Designing a minibinder against ribosomal protein bS6

A lone tryptophan sits on a strand in the binding site of our target, the small ribosomal subunit protein bS6 from Actinomycetota. The binder that covers it is a helical miniprotein of 91 residues. All structures and binding effects here are computed rather than measured, and they could be mistaken.

Target sequence: MRTYELMVIFGDDLVDAALSKARDDVRRRVESVSTIVHEDFWGRRPFAYEIDHKTHGHYLVLETTAEAGALDPVESALRIADDIVRHKVIRLPDDEAARRITKRAEPPESDEEPTPPSE

Starting binder sequence: MSLKQRIIIAIQASLAKKTMKKVGREYGVSDKEVEELIKLYESMMKTGEVKNVFEFKDYLVEELGYSEDFAKDIAAALALYEFEEEFVLAQ

That tryptophan, W42, lies beneath the binder's helices 3 and 4. Helix 4 runs across the target's strands from R45 to R86 and K88, while helix 1 meets the target loop bearing A48 and Y49. Each mutant is made from, and compared with, the best design so far, which I call the template.

1. As a result of A79V, predicted affinity holds about level. Alanine and valine at this helix 4 position both rest against the target's M7, although binder F83 loses touch with target M7 and I9 in the mutant. There seems to be room for a little more bulk, but no net reward, so the template keeps alanine.

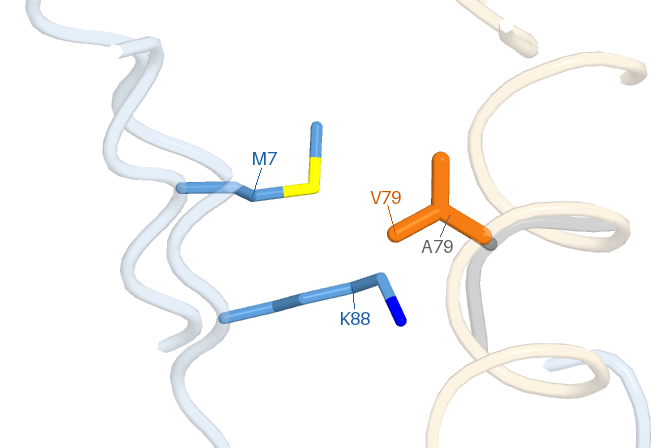
A79V beside target M7 and K88, with the old side chain in gray, the new one in orange and target residues in blue. These views use one predicted model apiece and draw its polar contacts as dashes; some don't hold up in repeat predictions, and the text doesn't count them.

2. Modeling suggests that A76Y greatly loosens binding relative to the template. The alanine nestles among the target's W42, R45 and Y59, and its backbone hydrogen-bonds to Y59. With tyrosine there, the binder cannot be placed reliably on the target. I infer that a space suited to a methyl group cannot take a ring.

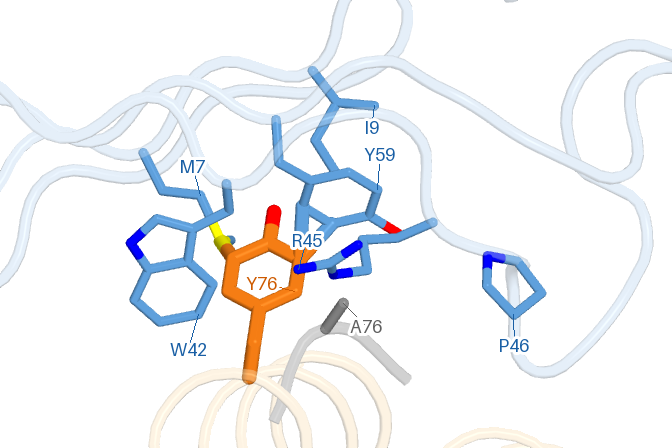
A76Y with surrounding target residues, including W42, R45 and Y59.

3. With K57R and K72E present, the binder's hold is expected to loosen sharply. Binder K57 lies against target W42, whereas the arginine finds no lasting partner. Binder K72 forms a salt bridge with target D40; glutamate bridges to target R45 instead, but brings negative charge close to D40. Either the lost packing or the new repulsion could be responsible.

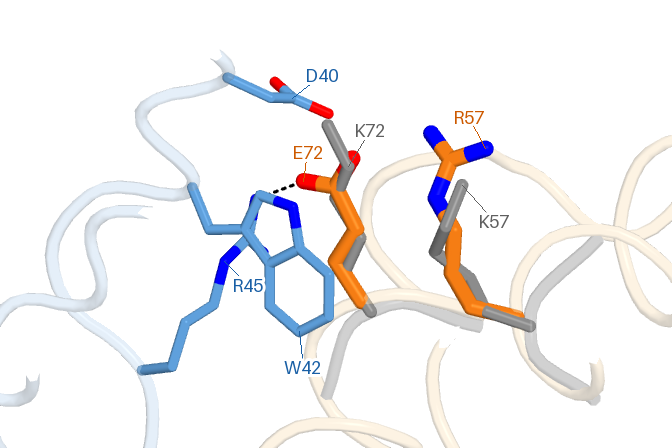
K57R and K72E near target D40, W42 and R45.

4. For the D69F mutant, the computed result is a loss of binding relative to the template. The aspartate holds the target's R45 through a salt bridge and a backbone hydrogen bond, while phenylalanine only grazes it. Binder K72 also comes away from R45. An uncharged ring is apparently a poor substitute for a carboxylate here.

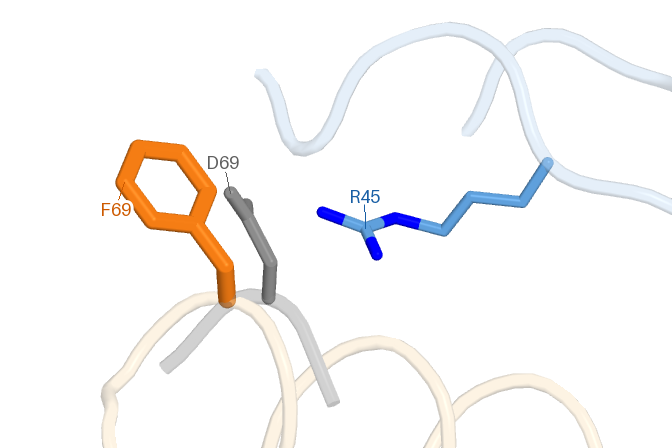
D69F beside target R45.

5. For the A76F mutant, predicted affinity falls far below the template's. The alanine's snug fit against target W42, R45 and Y59 again gives way to a complex with no dependable arrangement. Phenylalanine lacks tyrosine's hydroxyl, so the bulk of the ring is the likely problem in both cases.

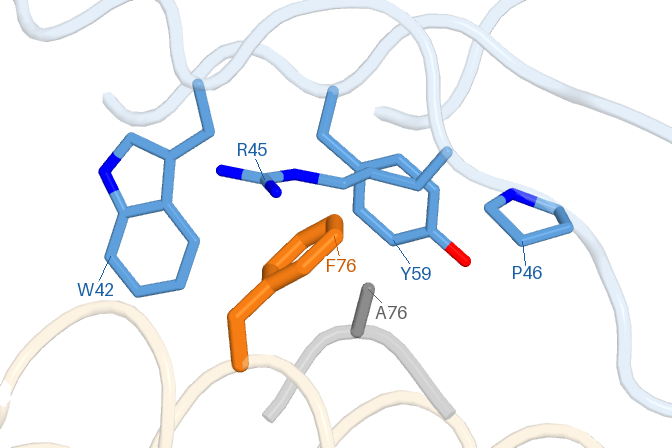
A76F among target W42, R45, P46 and Y59.

6. Following F87Y, modeled affinity is essentially unchanged. Neither ring makes a persistent contact with the target from this spot near the end of helix 4, so the added hydroxyl presumably has nothing to offer. The edit is not kept.

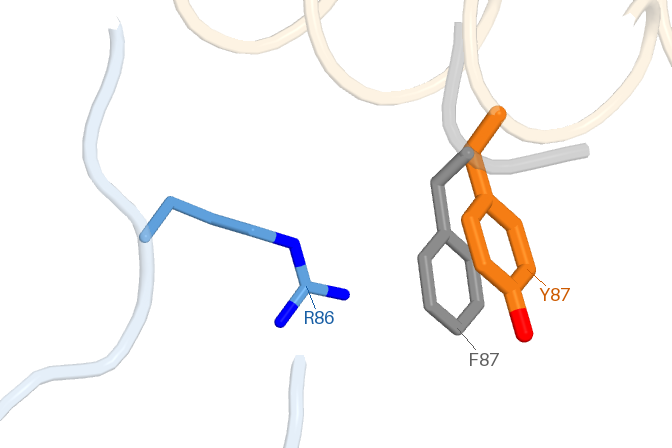
F87Y near target R86.

7. The modeled complex suggests that D69L loosens binding compared with the template. Leucine, like phenylalanine, merely brushes the target's R45, giving up the aspartate's salt bridge and backbone hydrogen bond. Binder T19 also loses its hydrogen bond to target A48. Since differently shaped hydrophobic side chains fare alike, I suspect the missing polar interactions with R45.

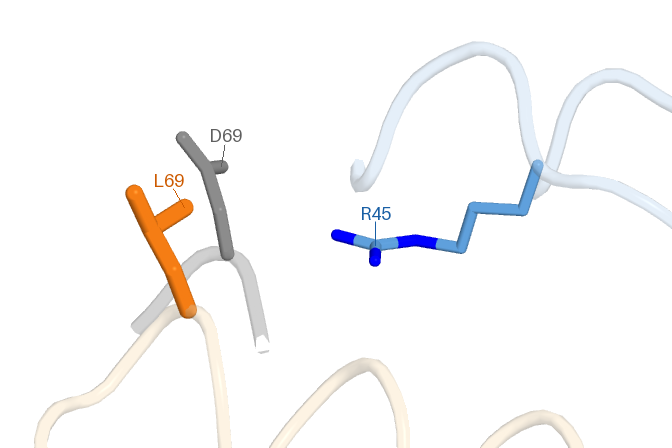
D69L next to target R45.

8. Once E86L is present, the binder's grip is predicted to weaken. The glutamate pairs with the target's K88, whereas leucine settles against nothing on the target. Some packing is lost along helix 4 too, including binder A76 on target W42 and binder L80 on target R86. The salt bridge may help to seat the helix.

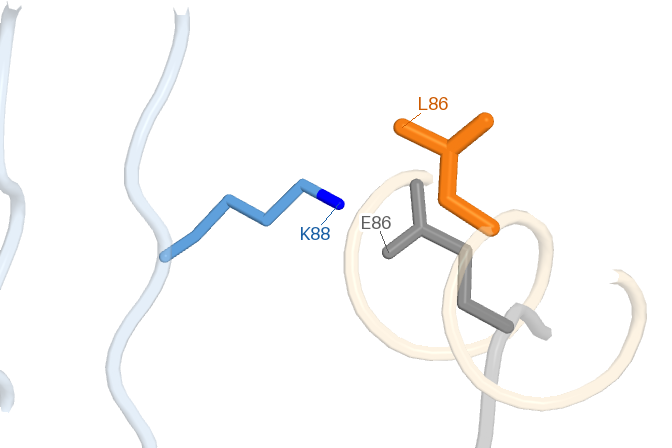
E86L beside target K88.

9. For the mutant combining Q12W and E86T, the prediction is weaker binding than the template's. On helix 1, tryptophan still leans on target Y49 but lacks the glutamine's hydrogen bond to it. Threonine scarcely reaches target K88, so that salt bridge is gone again. This agrees with E86L, though the two edits cannot be weighed separately.

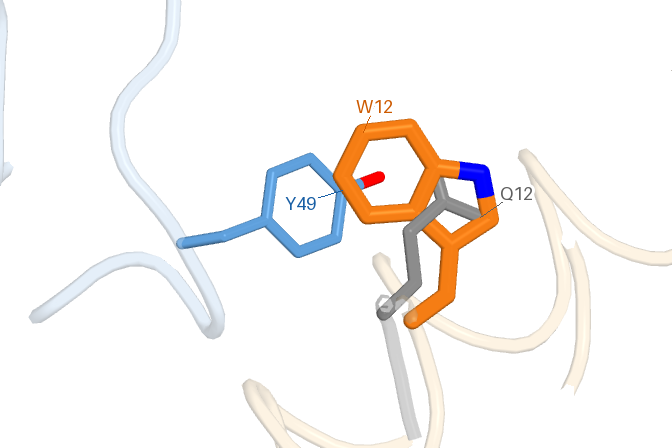
Q12W next to target Y49.

10. For the D73Q mutant, computed affinity stays roughly level with the template. The aspartate forms a salt bridge with target R45 and touches target P46; glutamine simply lies against R45. This charge looks dispensable, perhaps because binder D69 still pairs with the same arginine. The template is unchanged.

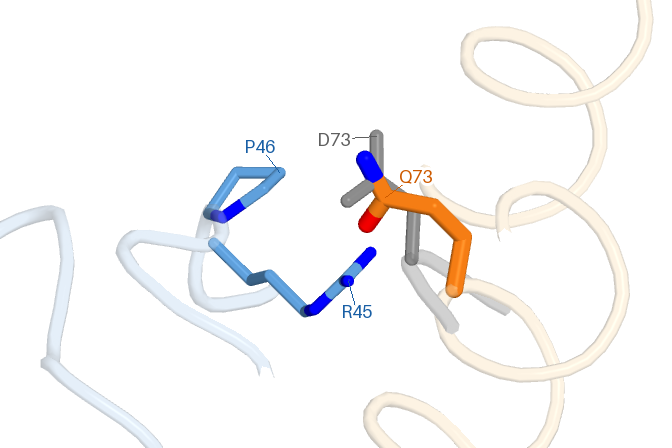
D73Q with target R45 and P46.

11. With D73E, affinity is predicted to hold. Glutamate preserves the salt bridge to target R45 and lies along that side chain, while the contact with target P46 goes. Aspartate, glutamine and glutamate all perform similarly, so the position seems tolerant of modest polar changes. Aspartate stays.

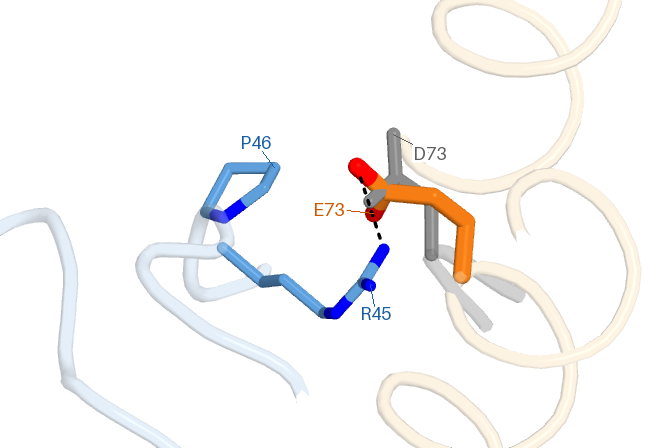
D73E alongside target R45 and P46.

12. The modeled complex suggests that F87K tightens binding versus the template. The phenylalanine has no stable target partner, and the lysine sits near the like charge of target R86, while binder F83 loses contact with target M7 and I9. These contacts do not explain the gain. F87K is carried forward into the template.

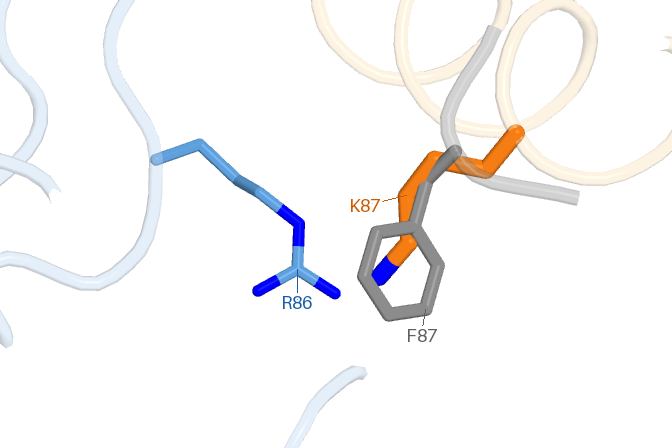
F87K near target R86.

13. Provided K57M and A76Y are both present, the binder's hold is expected to loosen drastically. In the template, both positions touch target W42, but the mutant yields no trustworthy binding geometry. A76Y alone has the same effect on the earlier template, so it is probably sufficient, and we learn little about the methionine.

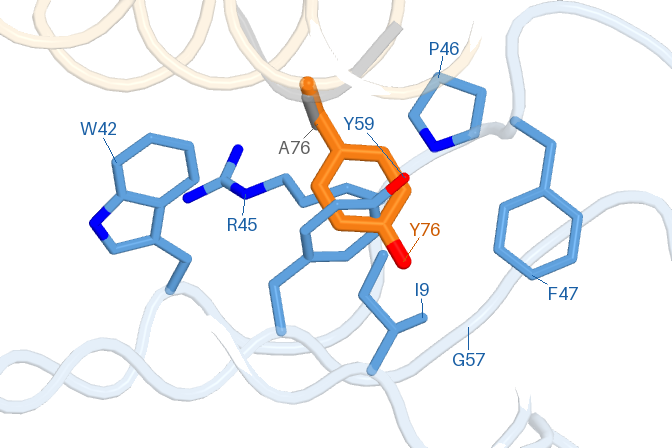
A76Y, with the mutant laid onto the earlier design's pose, among target residues including W42, R45 and Y59.

14. Turning to L80F, the computed result is a gain in binding over the template. Leucine contacts the target's F47, I51 and R86; phenylalanine spreads along the target loop, meeting F47, A48, Y49 and I51. A broad ring plausibly covers this largely hydrophobic, aromatic surface more fully. L80F joins F87K in the template.

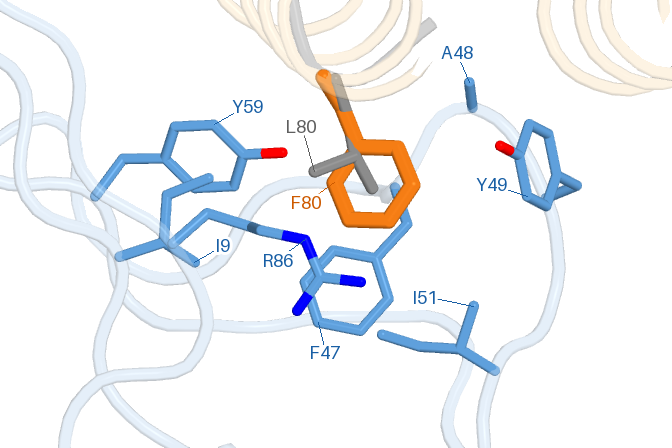
L80F with target residues including F47, A48, Y49 and I51.

15. For the mutant carrying K72Q and F80I, predicted affinity falls steeply relative to the template. Glutamine stays against target W42 and hydrogen-bonds to target R45, but forfeits the salt bridge to target D40. Isoleucine reaches target I9 while leaving target Y49. Both mutants that replace binder K72 lose the D40 pairing and fare very poorly, which is suggestive, but neither isolates that edit.

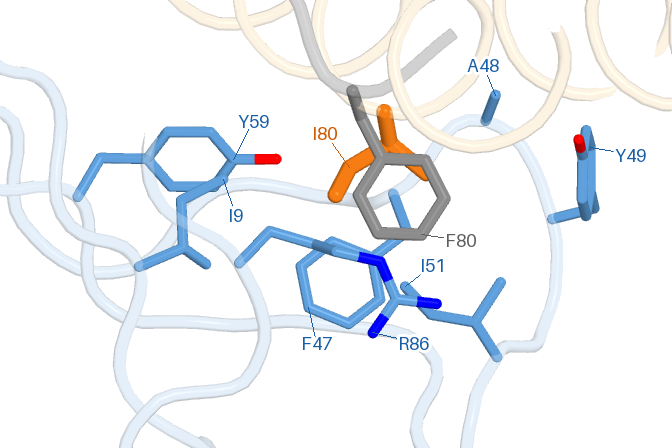
F80I with target residues including I9, F47, Y49 and I51.

16. As a result of A77V and F83I together, predicted affinity increases. Binder A77 only skims the target's P46, F47 and A48, whereas valine settles onto P46 and A48. At position 83, isoleucine keeps the contact with target R86 and trades target H87 for K88. Binder E84 also gains a hydrogen bond to target Y49. Closer packing is a reasonable explanation, though neither edit can be credited alone. Both are kept.

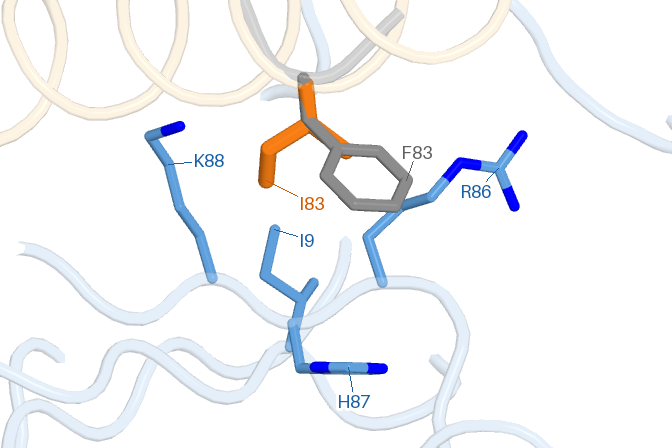
F83I among target I9, R86, H87 and K88.

The best design overall carries A77V, L80F, F83I and F87K. It is predicted to bind far better than the starting design, and its interface is modeled with confidence.

Final binder sequence: MSLKQRIIIAIQASLAKKTMKKVGREYGVSDKEVEELIKLYESMMKTGEVKNVFEFKDYLVEELGYSEDFAKDIAAVLAFYEIEEEKVLAQ

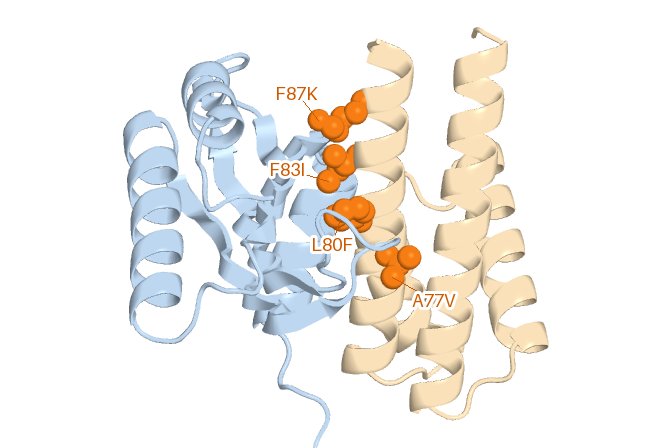
The whole final complex, with the target in pale blue, the binder in pale orange and side chains that differ from the start as orange spheres.

Against this target, the predictions favor a helix with carefully sized hydrophobic side chains in the middle and charged partners at either end. They favor a small alanine at binder position 76, facing target W42 and Y59, and phenylalanine at 80, against the target's F47 to I51 loop. Valine at 77 and isoleucine at 83 are favored as a pair. Around this core, binder F54 covers target M7 and W42, and binder Q12 hydrogen-bonds to target Y49, although neither is tested alone.

Toward the ends of the helix, the models prefer aspartate at 69 for target R45, glutamate at 86 for target K88 and, less certainly, lysine at 72 for target D40. Lysine is also preferred at 87, for no evident structural reason, while positions 73 and 79 accept the conservative changes tried. What the predictions discourage is replacing the acids at 69 or 86 with hydrophobic side chains and, most strongly, putting an aromatic ring at 76.